Engineer: The starting design is a minibinder against a helix-turn-helix domain protein from Caldicellulosiruptor.

Target: MNILEKLRRERNLSISKVSIKTGLNYNILWQVEKGYRKAYPRMMKALSEFYGVAVNEIFEDDGTPKVVNR

Starting binder: SRELRRLVRRYVAFFERQAAKGPGVDENALTEFDHRVMKSAETQVRVYEAALRELRRRGDRRGARMLARELAKARVYLRDRRAFERRERAAAQ

How does it sit?

Analyst: All structures and outcomes here are computed predictions, with no binding measurements behind them. The binder's second helix lies against target N25, R37 and Y40, its third reaches target N27 and Q31, and its fourth covers the target's aromatic Y26, W30 and Y36.

Engineer: Take E to D at binder position 32, in the second helix. The glutamate rests on target Y40 and forms a salt bridge with target R42.

Analyst: That substitution is predicted to be harmless. The shorter aspartate leaves Y40 but keeps the salt bridge, so either acid seems to serve. The starting design remains our template, the best so far, on which each mutant is built and judged.

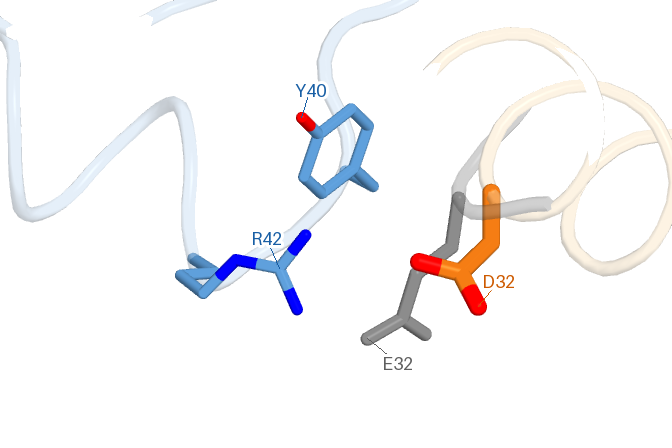
E to D at position 32 beside target Y40 and R42, with the old side chain gray, the new one orange and target residues blue. These views use one predicted model apiece and draw its polar contacts as dashes; the text goes by what most predictions agree on, which may be fewer bonds.

Engineer: What about D to V at position 80? This fourth-helix aspartate lies against target Y36 and hydrogen bonds to it.

Analyst: It is predicted to be harmful, and the mutant has no reliable docking arrangement. Valine's side chain cannot hydrogen bond, so the tyrosine probably needs a polar partner here.

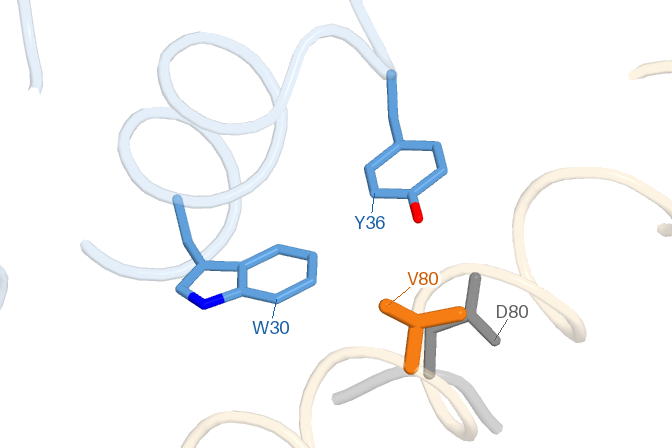
D to V at position 80, with target W30 and Y36.

Engineer: And S to R at position 40, a loop residue that only grazes target N27?

Analyst: The prediction is neutral, so the template stays. Arginine also just brushes N27, apparently finding nothing to engage with its extra length and charge.

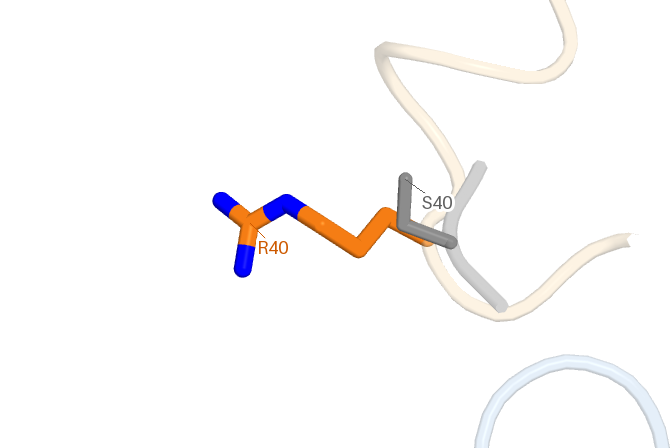
S to R at position 40, with no target residue near enough to draw.

Engineer: In the same loop, consider M to P at position 38. The methionine's backbone hydrogen bonds to target N25.

Analyst: This is predicted to be very helpful and becomes the template. Proline gives up that bond and hardly contacts N25, and a few other hydrogen bonds go too. However, binder N28 now bonds to the backbone of target A39 and D62, and binder T31 to that of target K38. Proline restricts the backbone, which may settle the neighboring second helix into a better position.

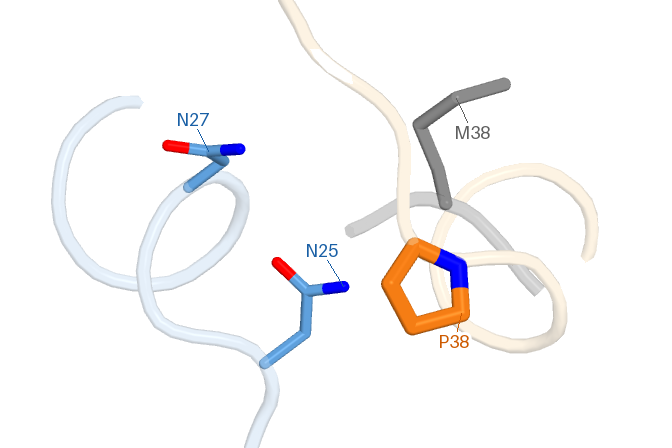
M to P at position 38, with target N25 and N27.

Engineer: How does L to I at position 30 fare? The leucine, in the second helix, makes only glancing contact with target R37.

Analyst: It is predicted to be severely harmful, leaving no trustworthy model of the complex. So faint a contact doesn't explain that. Isoleucine branches next to the backbone and may disturb the binder's own packing.

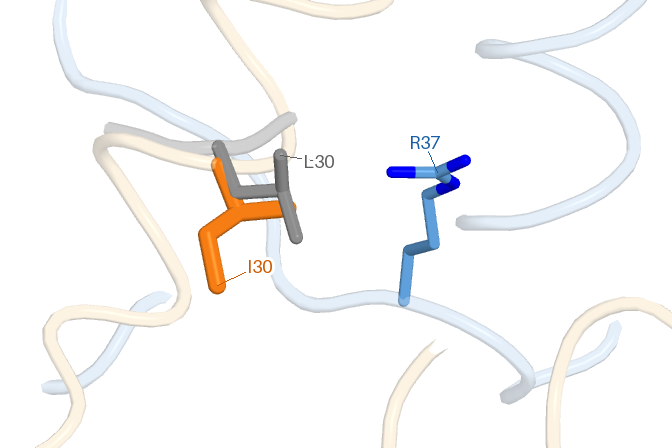
L to I at position 30, with target R37.

Engineer: What happens with Y to A at position 77? That fourth-helix tyrosine presses against target W30, Q31 and Y36.

Analyst: The substitution is predicted to be helpful, and it joins the template. Alanine retains only the Y36 contact, while binder T31 and the backbone of binder L30 gain hydrogen bonds to target R37. Removing the ring may let the helices seat more comfortably.

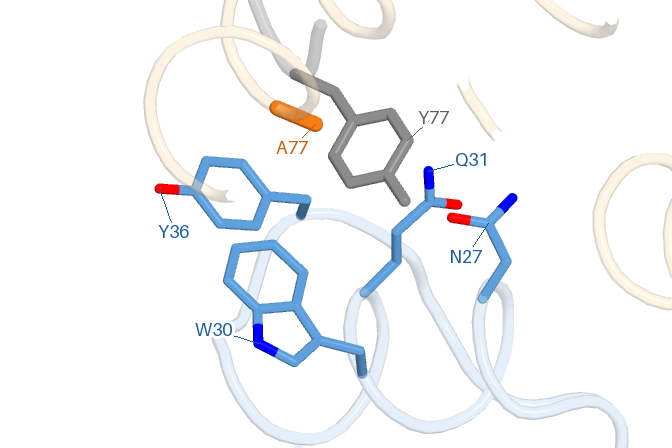
Y to A at position 77, with target N27, W30, Q31 and Y36.

Engineer: In the third helix, there is Y to M at position 48. The tyrosine skims target R37.

Analyst: The model predicts that to be harmful. Methionine makes no lasting target contact, and both newly gained hydrogen bonds to R37 disappear. The ring perhaps helps hold that arginine, or the binder around it, in place.

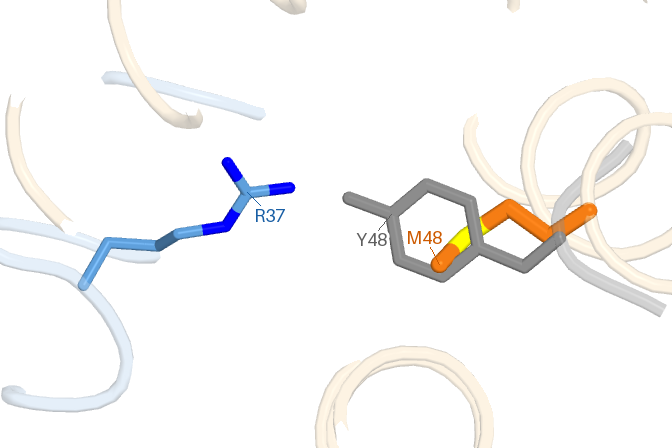
Y to M at position 48, with target R37.

Engineer: What about K to Q at position 39, where the loop lysine lightly touches target N25 and N27?

Analyst: Harmless, by the prediction, and not carried forward. Glutamine settles against N25 while a few contacts elsewhere come and go. The positive charge seems dispensable.

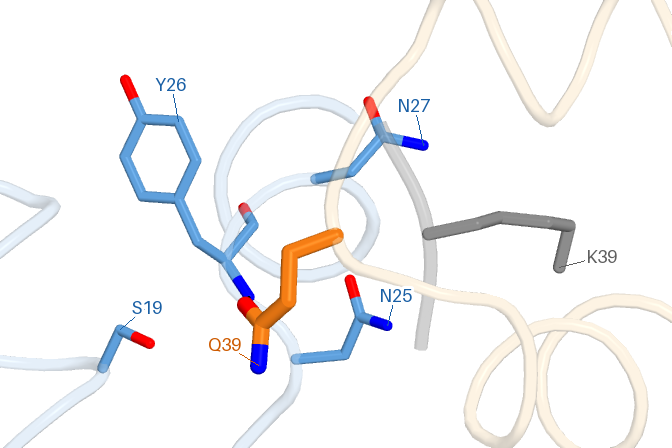
K to Q at position 39, with the old binder overlaid on the new pose and target S19, N25, Y26 and N27 drawn.

Engineer: Consider E to Y at position 27. This second-helix glutamate lies along target K38 and forms a salt bridge with it.

Analyst: That is predicted to be strongly harmful. Tyrosine finds no stable contact, and binder N28 loses its bonds to the target backbone. The charge pair probably anchors this end of the helix, which a neutral ring cannot do in the same way.

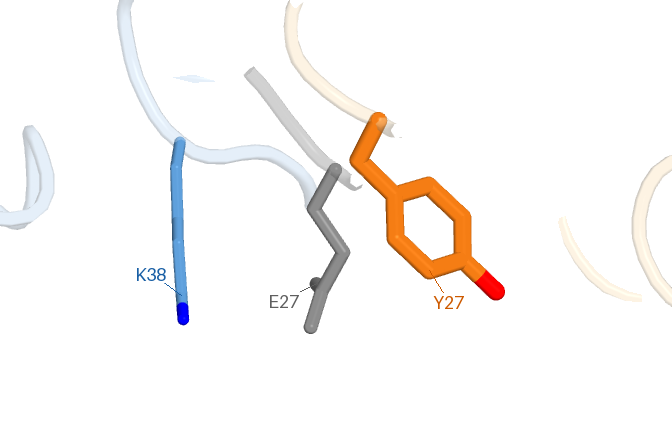
E to Y at position 27, with target K38.

Engineer: And T to S at position 31, a turn along? The threonine hydrogen bonds to target R37 and the backbone of target K38, and nestles against K38 and target Y40.

Analyst: The predicted effect is very harmful. Serine still bonds to R37 and now leans on it, but leaves K38 and Y40, and binder N28 loses its backbone partners. Threonine's methyl group likely fills space and aims the hydroxyl.

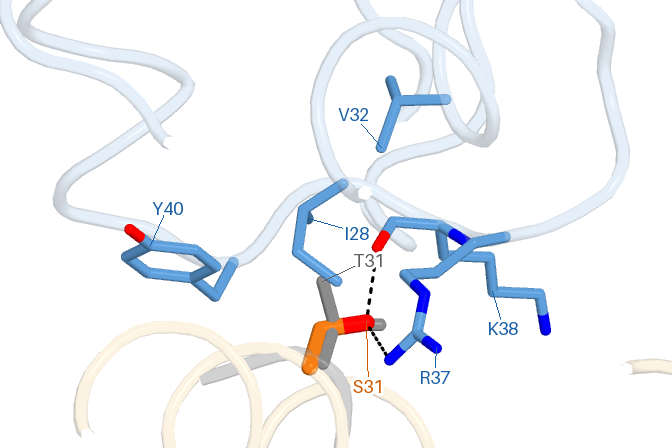
T to S at position 31, with target I28, V32, R37, K38 and Y40.

Engineer: One mutant combines H to D at position 35 with R to Q at position 81. The second-helix histidine touches target L24, N25, I28 and Y40, hydrogen bonding to Y40 and the N25 backbone. The fourth-helix arginine lies across target Y26 and W30.

Analyst: Together they are predicted to be helpful, and both enter the template. Aspartate leaves L24, keeps those bonds and adds more to N25, while glutamine retains only W30. A compact hydrogen bond acceptor may suit that polar spot, but neither substitution can be credited alone.

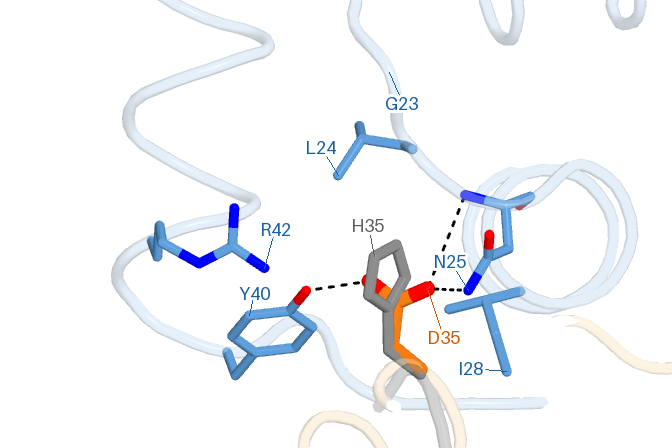
H to D at position 35, with target G23, L24, N25, I28, Y40 and R42.

Engineer: What of Q to D at position 44? This third-helix glutamine now just brushes target N27, I28, Q31 and R37.

Analyst: It is predicted to be harmless, and the template is unchanged. Aspartate forms a salt bridge with R37, but binder T31 loses its bond to that arginine. The gain and loss may cancel.

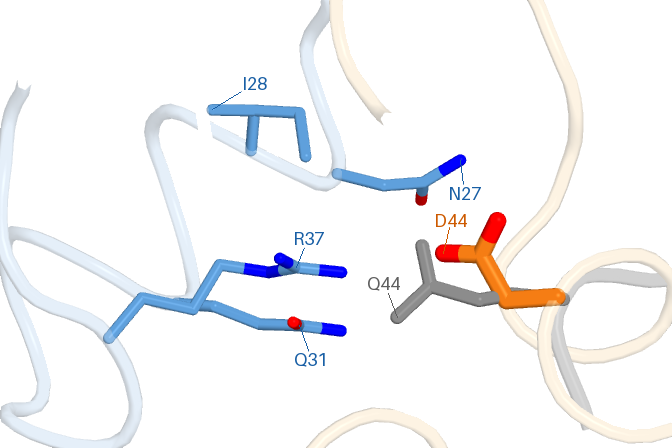
Q to D at position 44, with target N27, I28, Q31 and R37.

Engineer: How about D to W at position 34, where the second-helix aspartate forms a salt bridge with target R37?

Analyst: A large harmful effect is predicted. Tryptophan spreads over target I28, Q31 and R37, but the salt bridge goes, as does binder T31's bond to R37. Added surface apparently cannot replace a well-placed opposite charge.

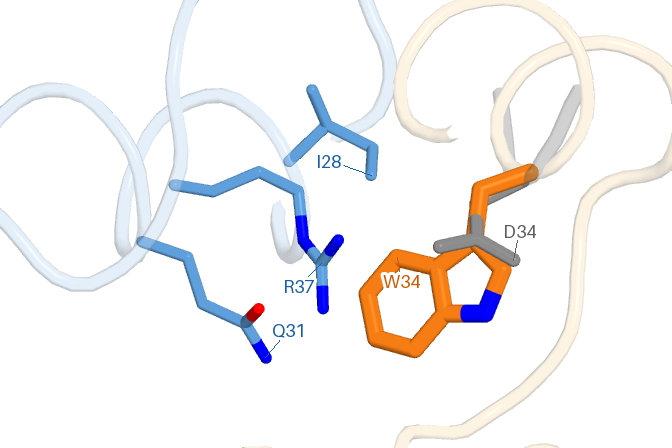
D to W at position 34, with target I28, Q31 and R37.

Engineer: Suppose we pair D to H at position 35 with F to H at position 84. The aspartate bonds to target N25 and Y40, and the fourth-helix phenylalanine sits against target I15, W30 and K34.

Analyst: The pair is predicted to be harmful. Histidine at 35 regains target L24 but makes fewer bonds to N25, and histidine at 84 holds only W30. Either the thinner polar network or the reduced hydrophobic cover could be responsible.

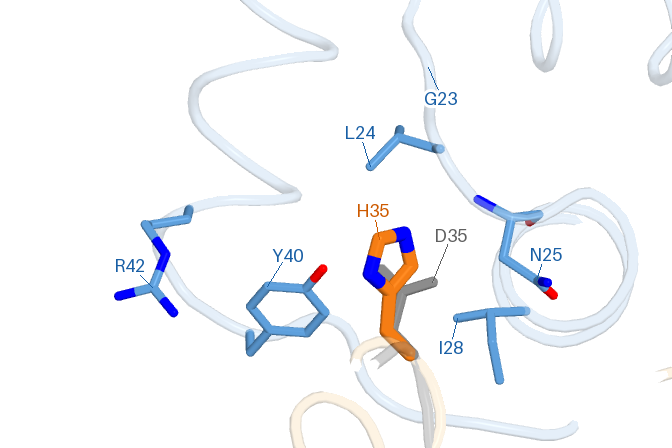
D to H at position 35, with target G23, L24, N25, I28, Y40 and R42.

Engineer: What does L to S at position 30 do? The leucine is still at the fringe of target R37.

Analyst: It is predicted to be highly harmful. The binder shifts, serine grazes target K38 and D62, and binder E27 loses its salt bridge. Since isoleucine also fares badly, leucine's particular shape probably supports the binder's structure.

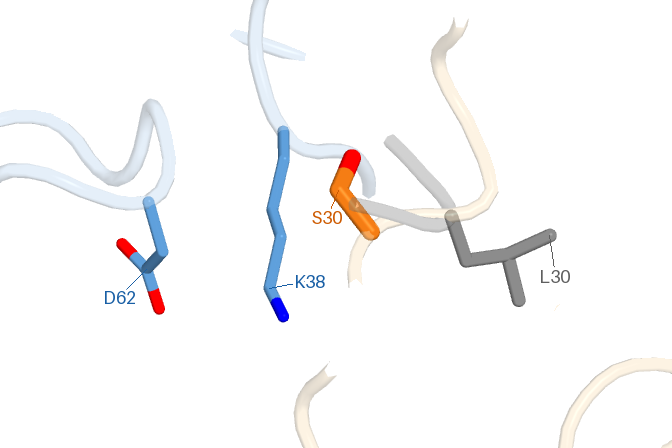
L to S at position 30, with the old binder overlaid on the new pose and target K38 and D62 drawn.

Engineer: And K to L at position 73, a fourth-helix lysine that makes slight contact with target Y36?

Analyst: That is also predicted to be very harmful. Leucine packs against target Q31 and Y36, but the binder moves and its E27 parts from target K38. The new hydrophobic contact may draw it away from its polar anchors.

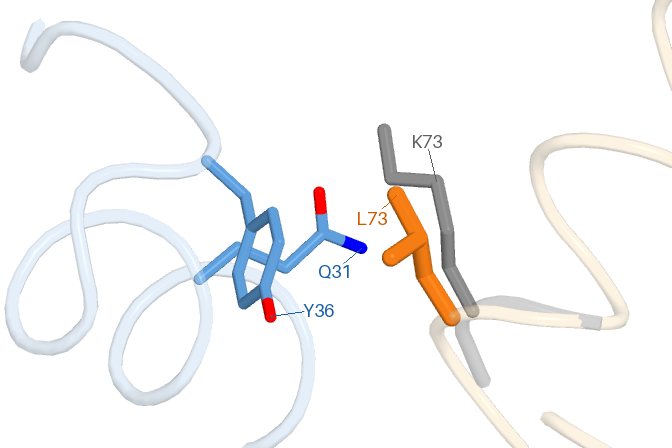
K to L at position 73, with the old binder overlaid on the new pose and target Q31 and Y36 drawn.

Engineer: Take A to L at position 77. The alanine currently rests against target Q31 and Y36.

Analyst: The substitution is predicted to be strongly harmful. Leucine touches the same residues, yet binder E27 loses target K38 and binder N28 loses target A39. With tyrosine also trailing alanine, bulk here seems to interfere with the second helix's seating.

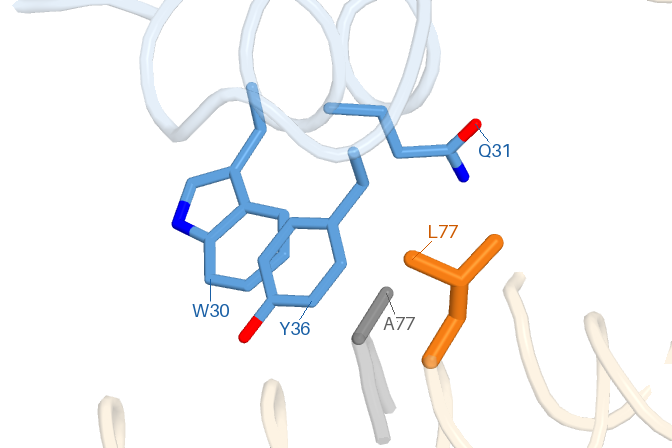
A to L at position 77, with target W30, Q31 and Y36.

Engineer: Which design comes out best overall?

Analyst: The template carrying M to P at position 38, Y to A at position 77, H to D at position 35 and R to Q at position 81. It is predicted to be far better than the start, with a confidently modelled interface.

Final binder: SRELRRLVRRYVAFFERQAAKGPGVDENALTEFDDRVPKSAETQVRVYEAALRELRRRGDRRGARMLARELAKARVALRDQRAFERRERAAAQ

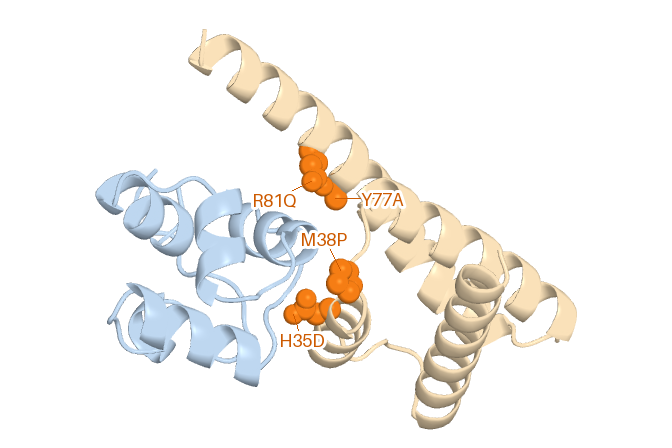
The whole final complex, with the target pale blue, the binder pale orange and side chains that differ from the start as orange spheres.

Engineer: So what does this target want from a binder?

Analyst: The predictions favor a precisely seated polar second helix. Binder E27 and D34 supply acids for target K38 and R37, binder N28 bonds to the target backbone, and binder T31 offers both hydroxyl and methyl. Binder D35 meets target N25 and Y40, though its advantage appears only alongside binder Q81. Behind these, the models prefer proline at 38, leucine at 30 and tyrosine at 48.

On the fourth helix, they favor a small residue at 77, a hydrogen bonding aspartate at 80 for target Y36, and probably phenylalanine at 84 against target W30. Binder positions 32, 39, 40 and 44 tolerate the substitutions tried. The predictions argue against trading the anchoring acids for hydrophobic or aromatic residues, adding bulk at 77, or placing leucine at 73, even when the new side chain touches more of the target.